Scientist: Here's the problem. The target is an ABM domain-containing protein from bacteria, and the site we want mixes greasy side chains with arginines and acids. A binder has to bury oily surface there without leaving charges badly matched. Our starting binder is a nanobody.

Target sequence: MLTVVAKLSAKPGRGDELAAILAEQVAAVVKAEPDCLVYRLHRSKKNPDLFLFYEQYRSDAAFDAHRKGPHLAAFRERRDPLVAGPPEVEFYLSSTD
Starting nanobody: QVQLQESGGGLVQAGGSLRLSCAASAAISKFQLVGWYRQAPGKERAAAAAAFSDGFTIAADSVKGRFTISRDNAKNTVYLQMNSLKPEDTAVYYCAAGEDFWDGPDYWGQGTQVTVSS

In silico complex, binder last:
Amino acid sequence: MLTVVAKLSAKPGRGDELAAILAEQVAAVVKAEPDCLVYRLHRSKKNPDLFLFYEQYRSDAAFDAHRKGPHLAAFRERRDPLVAGPPEVEFYLSSTD
Amino acid sequence: QVQLQESGGGLVQAGGSLRLSCAASAAISKFQLVGWYRQAPGKERAAAAAAFSDGFTIAADSVKGRFTISRDNAKNTVYLQMNSLKPEDTAVYYCAAGEDFWDGPDYWGQGTQVTVSS
């Protein structure tokens, strides 16, 4: 099982627009990717332009399929004009359970 | 345009080892992902092992503990060390490189056949 934390910033003042698009993206991923076990979007309490994804995948293969997947790709043209830069991504293995 | 050229494939007995090499025509330090994908007969091409620019690696569950990916930025070369080979590892192995973290690989080699006899 692979845990992924990704932080993504909207361009200044574009947080509400990005949030709407990312909510659609989350719904598409959850519906289409059964091996993406958790895919949750969070918004910073202090900075409305900052988002955090908390993600869990059954396997490395599930993550590779997600990052290459058509459901993530379908939102690129709408999402990319609104983001300040690429996401900051960190990978974790569960140390409990 | 980036060219990737594989070498090191061939026929090997089960339990044996092979080391695949992939020479890149551009600096591999510029890619967000480099790695090895494989396509077994009748199956879709899937990651065997790949490495991201931050050092994180992914590998198919069936090869974990047996396959090790490495890169040599000075030689612009990516390696796949394959140990304890099984007949199910028989596939065409493709070197791949991607410029973006969230996309499929942009560049592919021609592929090298690995055949593991029982």
């Amino acid at each position: 099982m692979l845990t992924v934390v990704a932080k993504l910033s909207a361009k200044p003042g574009r947080g509400d627009e990005l949030a709407a698009i990312l909510a659609e993206q989350v719904a598409a991923v959850v519906k289409a990717e059964p091996d993406c076990l958790v895919y949750r979007l969070h918004r910073s309490k202090k900075n409305p332009d900052l988002f955090l994804f908390y993600e869990q995948y059954r396997s490395d293969a599930a993550f590779d399929a997600h990052r290459k997947g058509p459901h993530l790709a379908a939102f690129r043209e709408r999402r990319d004009p609104l983001v300040a830069g690429p996401p900051e991504v960190e990978f974790y293995l569960s140390s409990t359970d | 345009q980036v060219q990737l050229q594989e070498s090191g494939g061939g026929l090997v007995q089960a339990g044996g080892s092979l080391r695949l090499s992939c020479a890149a025509s551009a600096a591999i330090s510029k890619f967000q992902l480099v790695g090895w994908y494989r396509q077994a007969p009748g199956k879709e091409r899937a990651a065997a092992a790949a490495a991201f620019s931050d050092g994180f690696t992914i590998a198919a569950d069936s090869v974990k503990g047996r396959f090790t990916i490495s890169r040599d930025n000075a030689k612009n070369t990516v390696y796949l060390q394959m140990n304890s080979l099984k007949p199910e590892d028989t596939a065409v192995y493709y070197c791949a490189a991607g410029e973006d973290f969230w996309d499929g690989p942009d560049y592919w080699g021609q592929g090298t056949q690995v055949t593991v006899s029982s």

Colleague: Number each chain sequentially from its first residue, not by an antibody scheme. And keep in mind that structures and verdicts alike are computed, not measured: each call on binding rests on a predicted interface score.

Scientist: The starting design is the current lead, then. The first trial is G98->E, in CDR3. Where does it stand relative to the lead in predicted binding?

Colleague: Behind it. The binder's G98 makes no steady contact with the target, and the model finds no dependable placement for E98. The contacts therefore don't explain the loss. The lead stays.

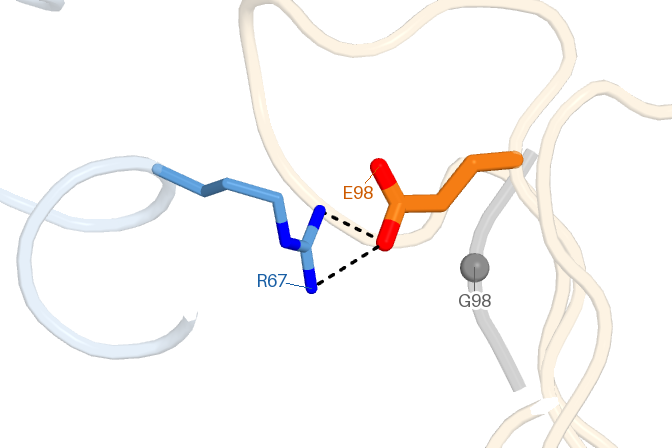
G98->E in close-up, with the old side chain gray, the new one orange and the target's residues blue, here R67. Here and below, any dashes link polar atoms that lie close in one sampled model; the text follows the consensus of the predictions, so the two can differ.

Scientist: Next is D54->S, in CDR2. Is predicted binding gained or reduced?

Colleague: Neither; it comes out about the same. The binder's D54 only grazes the target's V89 and F91, so there is probably little to lose. S54 has no reliable pose, and the lead is kept.

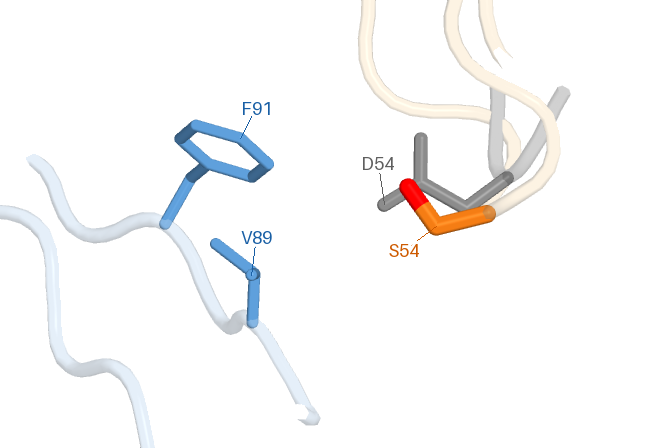
D54->S in close-up, with the target's V89 and F91.

Scientist: Now L33->A, which trims a CDR1 side chain. Helps, hurts, or neutral?

Colleague: Hurts, by prediction. L33 has only a glancing contact with the target's R67, and A33 can't be placed with confidence. A smaller side chain offers less oily surface, but so slight a contact hardly accounts for the result. L33 remains.

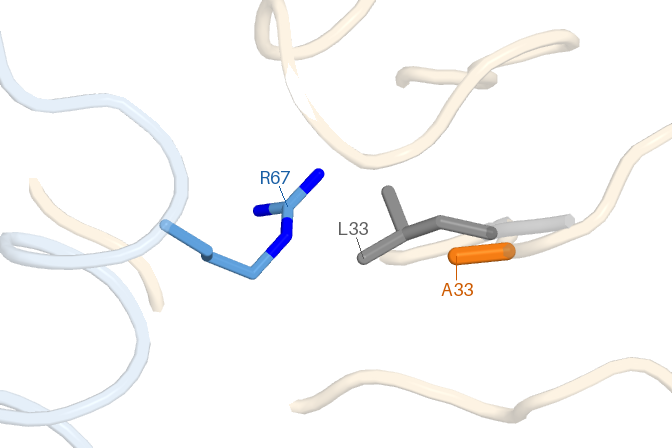
L33->A laid onto the earlier design's pose, with the target's R67.

Scientist: The next trial combines L33->K + F56->L + T57->I, one swap in CDR1 and two in CDR2. True or false: this variant is predicted to bind less tightly than the current lead.

Colleague: True, less tightly. In the lead, F56 packs against the target's L2 and F91, while L33 and T57 merely skim R67 and D60. None of the new side chains has a trustworthy position. Losing the aromatic ring at 56 may matter, but with three swaps at once the blame can't be assigned. The lead is unchanged.

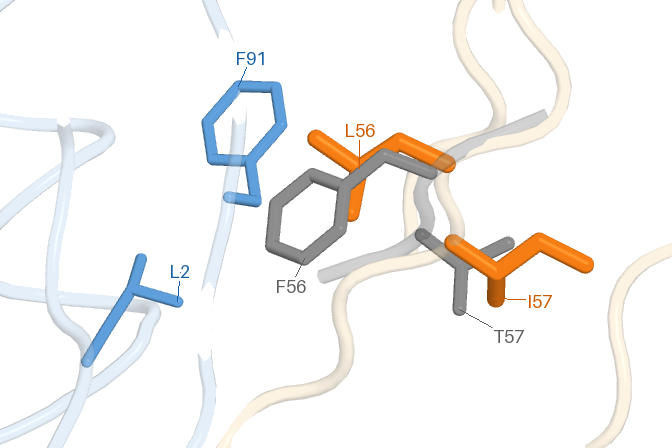
F56->L and T57->I laid onto the earlier design's pose, with the target's L2 and F91.

Scientist: D103->F puts a ring in CDR3. Where does it stand against the lead?

Colleague: Behind, on the predictions. D103 holds the target's R67 through a backbone H-bond and forms a salt bridge with R76. F103 has no pose we can rely on. A bulky ring may simply be a poor replacement for a small acid there. D103 stays.

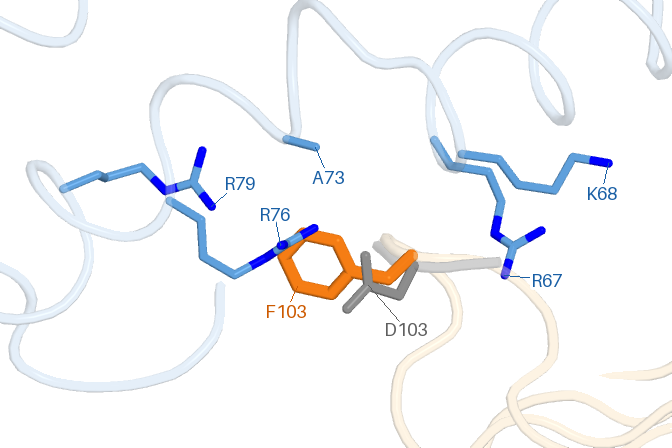
D103->F laid onto the earlier design's pose, with the target's R67, K68, A73, R76 and R79.

Scientist: Three neighbours in CDR3 change together: F101->I + W102->F + D103->G. Is predicted binding gained or reduced?

Colleague: Gained, so all three swaps carry forward. I101 still packs on the target's F63 and V89 and keeps its backbone H-bond to R67, though it gives up F91. F102 keeps W102's packing on R67, L72 and P87 and adds a backbone H-bond to R76. G103 drops the salt bridge with R76 but keeps a backbone link to R67.

Elsewhere, the binder's Q32 now H-bonds to the backbone of P87, L33 packs on R67 and D54 on F91, while Y37, A59 and K64 lose their polar contacts with D64 and D60. Smaller side chains may let the loop settle better, but no single swap can take the credit.

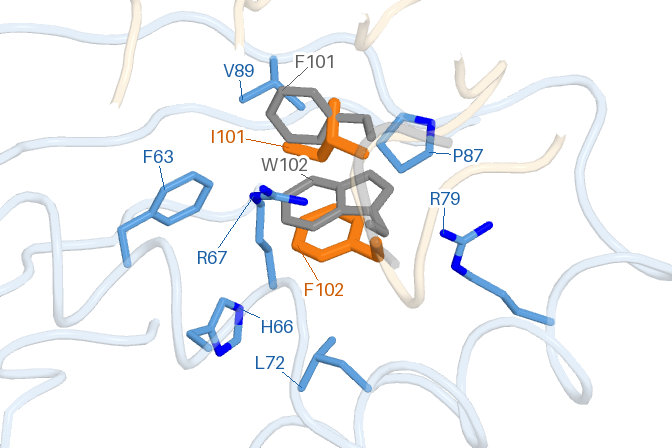
W102->F and F101->I in close-up, with the target's F63, H66, R67, L72, R79, P87 and V89.

Scientist: From that new lead, F102->H. Helps, hurts, or neutral?

Colleague: Hurts, in the model. H102 still packs on the target's R67 and L72, keeps the backbone H-bond to R76, and even gains an H-bond to R79. What it loses is the packing on P87. Histidine is more polar than phenylalanine, which probably suits this greasy spot less well. F102 stays.

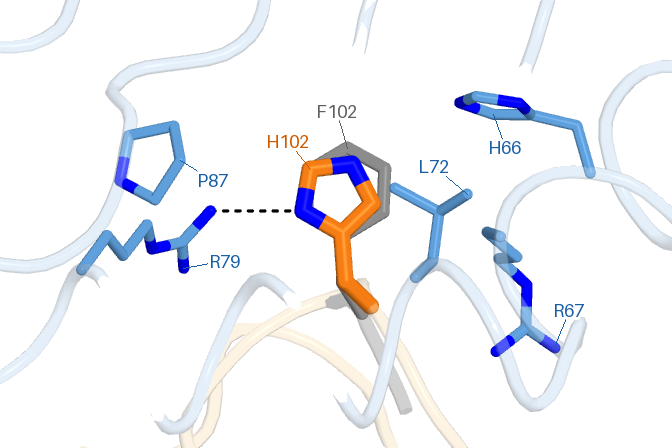
F102->H in close-up, with the target's H66, R67, L72, R79 and P87.

Scientist: I58->E, in CDR2. True or false: it's predicted to bind less tightly than the current lead.

Colleague: True, and by a wide margin. I58 packs against the target's D60 and D64, both acids. E58 has no dependable pose, but the likely reason is plain: it brings a negative charge towards two others. I58 is kept.

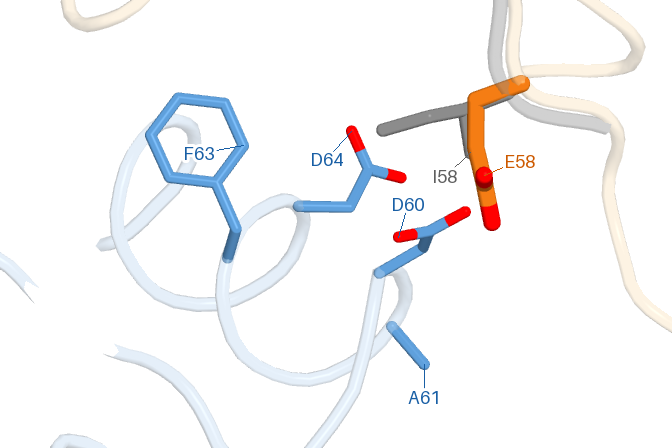
I58->E laid onto the earlier design's pose, with the target's D60, A61, F63 and D64.

Scientist: F52->W, also in CDR2, trades one aromatic for a larger one. Where does it stand?

Colleague: Far behind the lead, by prediction. F52 packs on the target's F63, R67 and F91. The model can't settle W52, perhaps because the extra bulk doesn't fit. F52 remains.

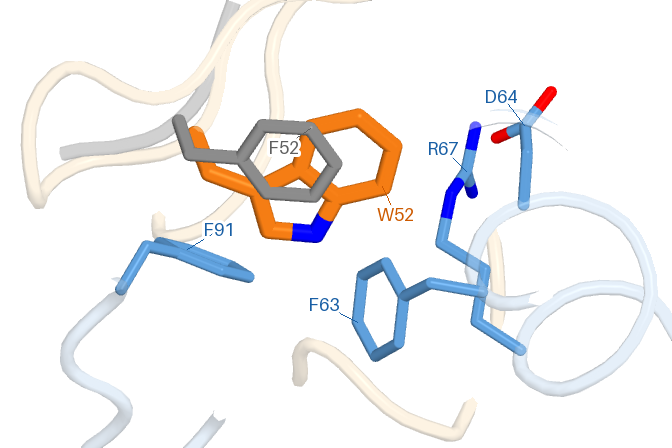
F52->W laid onto the earlier design's pose, with the target's F63, D64, R67 and F91.

Scientist: Back to CDR3 for D100->W + F102->N + D106->W. Is predicted binding gained or reduced?

Colleague: Reduced, heavily. In the lead, D100 forms salt bridges with the target's R76 and R79 and packs on P86 and P87, despite sitting near the like-charged D80. D106 also bridges to R76, and F102 supplies the greasy packing. The swaps remove two acids facing arginines, plus a ring, and none of the replacements has a confident position. The trial can't say which loss matters most. The lead holds.

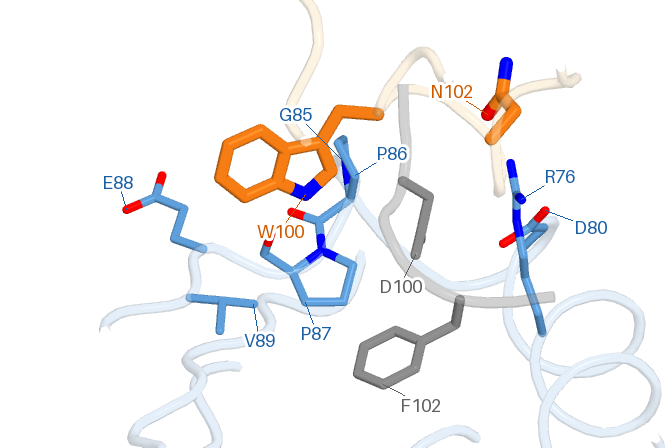
D100->W and F102->N laid onto the earlier design's pose, with the target's R76, D80, G85, P86, P87, E88 and V89.

Scientist: L33->A again, this time on the new CDR3. Helps, hurts, or neutral?

Colleague: Helps, and the predicted gain is large, so A33 joins the lead. L33 packed on the target's R67; A33 hardly meets it. Meanwhile the binder's Y37 now packs on K68 and I101 on F91, though F52 loses F63. Those shifts don't clearly explain so big a gain. The same swap lost on the starting design, so its value seems to depend on the surrounding loops.

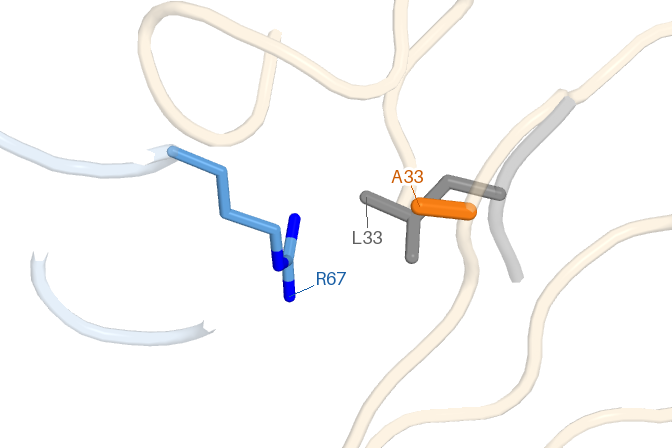
L33->A in close-up, with the target's R67.

Scientist: D106->S, alone in CDR3. True or false: predicted binding is weaker than the lead's.

Colleague: True, far weaker. D106 forms a salt bridge with the target's R76, and S106 makes no steady contact. The binder's Q32 also loses P86 and P87, and D100 no longer packs on R76. New polar contacts from Y37 to K68 and from K64 to D60 don't make up for it. Serine has no charge to offer an arginine, which is the likely reason. D106 stays.

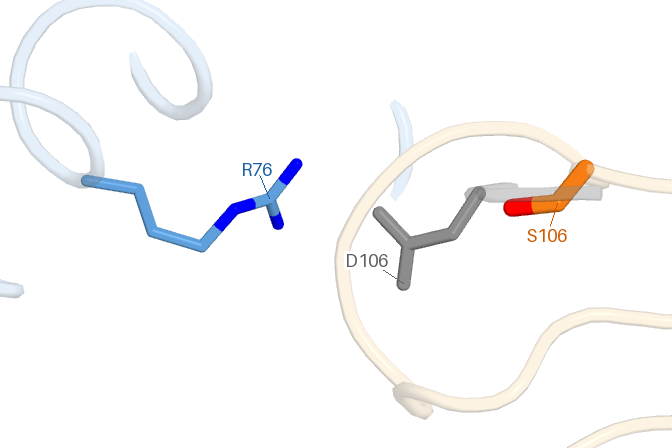
D106->S in close-up, with the target's R76.

Scientist: Another triple: F52->V in CDR2, with D100->L + G103->Q in CDR3. Where does it stand relative to the lead?

Colleague: Far behind, as modelled. F52 packs on the target's R67 and F91, D100 bridges to R79 and packs on R76, P86 and P87, and G103 pairs backbone to backbone with R67. No replacement can be placed reliably. A lost ring and a lost charge are both plausible causes, but they can't be separated here. The lead doesn't move.

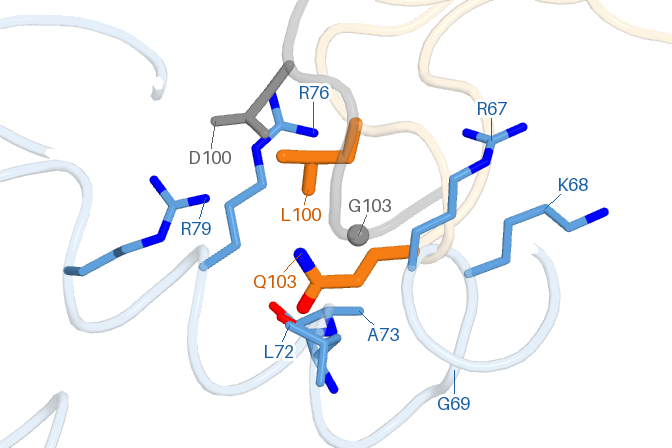
D100->L and G103->Q laid onto the earlier design's pose, with the target's R67, K68, G69, L72, A73, R76 and R79.

Scientist: F56->A, a single swap in CDR2. Is predicted binding gained or reduced?

Colleague: Reduced, by a lot. F56 packs on the target's L2, D60 and F91; A56 reaches only F91. F52 regains F63 and K64 bridges to D60, yet the design still falls well short. The small methyl group probably can't fill the space the ring did. F56 is retained.

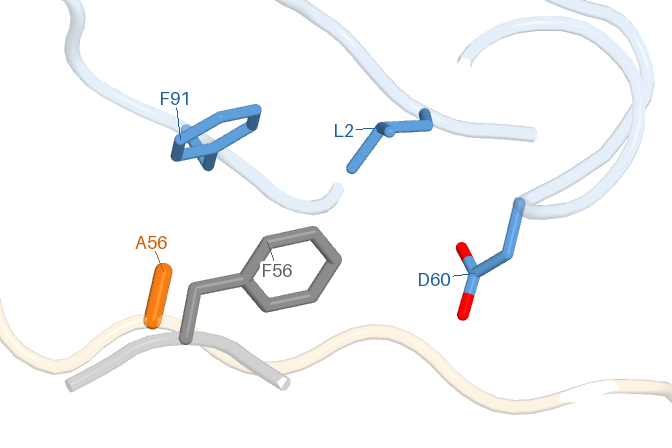
F56->A in close-up, with the target's L2, D60 and F91.

Scientist: G98->E returns, now on the current lead. Helps, hurts, or neutral?

Colleague: Helps, on the predictions, and E98 is carried forward. This time E98 forms a salt bridge with the target's R67, a sensible match of opposite charges. Y37 also H-bonds to K68 and F52 packs on F63 again, while I101 gives up F91. On the starting design this swap lost, so its benefit also appears to depend on context.

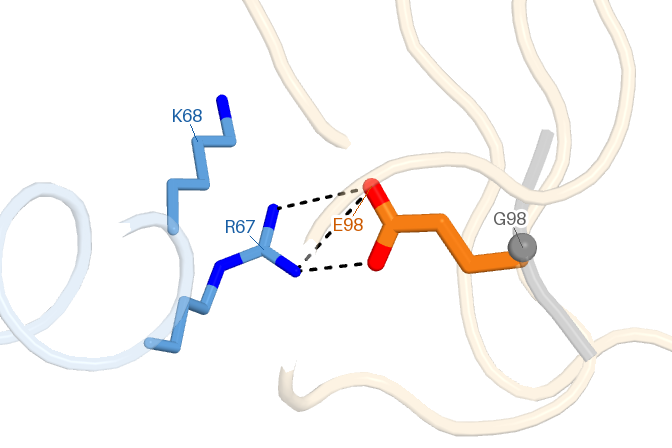
G98->E in close-up, with the target's R67 and K68.

Scientist: Then D54->Y in CDR2 with G103->W + G104->E in CDR3. True or false: it's predicted to bind less tightly than the lead.

Colleague: True, much less tightly. D54's packing on the target's F91 disappears, since Y54 finds no steady partner, and neither does E104. W103 packs on R76 but loses G103's backbone pairing with R67. D100 loses its packing on R76 and its bridge to R79, and Q32 loses P86. I58's new contact with F63 is small compensation. Bulk at 103 may disturb the loop, though the swaps came together. The lead stands.

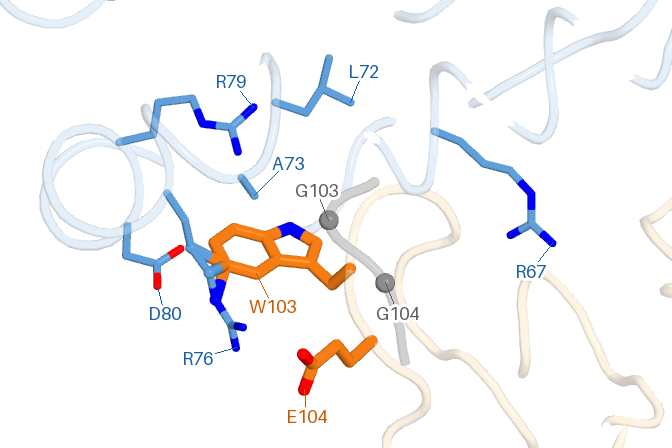
G103->W and G104->E in close-up, with the target's R67, L72, A73, R76, R79 and D80.

Scientist: And A50->T in CDR2 with I101->L + G103->D in CDR3. Where does that stand?

Colleague: Behind the lead, in the predictions. T50 gains an H-bond to the target's R67. L101 keeps its backbone H-bond to R67 and its packing on V89 but loses F63. D103 bridges to R79 and packs on R76, yet sits near the like-charged D80. D100 loses its own bridge to R79 and its packing on R76, and Q32 loses P86. One acid may merely be taking over from another, but the trial doesn't isolate a cause. The lead is retained.

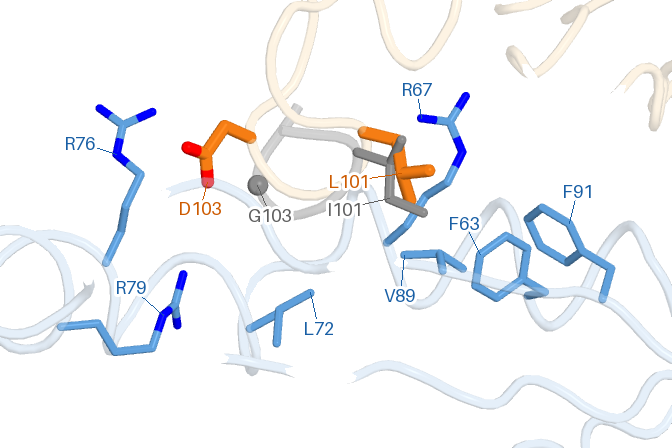
I101->L and G103->D in close-up, with the target's F63, R67, L72, R76, R79, V89 and F91.

Scientist: So which design finishes as the overall best?

Colleague: The one carrying L33->A, G98->E, F101->I, W102->F and D103->G. It is predicted to bind far better than the start, though whether it really binds is unknown.

Final design: QVQLQESGGGLVQAGGSLRLSCAASAAISKFQAVGWYRQAPGKERAAAAAAFSDGFTIAADSVKGRFTISRDNAKNTVYLQMNSLKPEDTAVYYCAAEEDIFGGPDYWGQGTQVTVSS

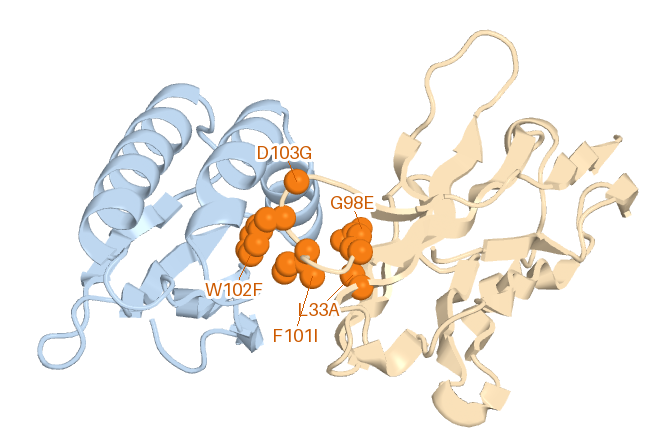
The whole final complex, with the target pale blue, the binder pale orange and the side chains that differ from the start shown as orange spheres.

Scientist: What does this target want from a binder, then?

Colleague: The predictions favor aromatic rings at the binder's 52 and 56, set against the target's greasy L2, F63 and F91. Phenylalanine is the best tried at both: tryptophan at 52 and alanine at 56 each fail alone. Position 58 wants an uncharged, oily side chain, because D60 and D64 sit opposite; avoid an acid there.

In CDR3, keep an acid at 106 for R76. An acid at 100 also looks valuable near R76 and R79, though it was only ever replaced alongside other residues. Phenylalanine at 102 is favored over histidine, with P87 and L72 close by. At 101, isoleucine keeps useful packing, but its swaps never came alone. Glycine at 103 looks best, with the same caveat; bulky replacements there all sit in losing designs.

Treat 33 and 98 as dependent on context. Alanine at 33 and glutamate at 98, which can pair with R67, are favored only once CDR3 has been remodelled, so a swap that fails on one background may deserve another try on the next.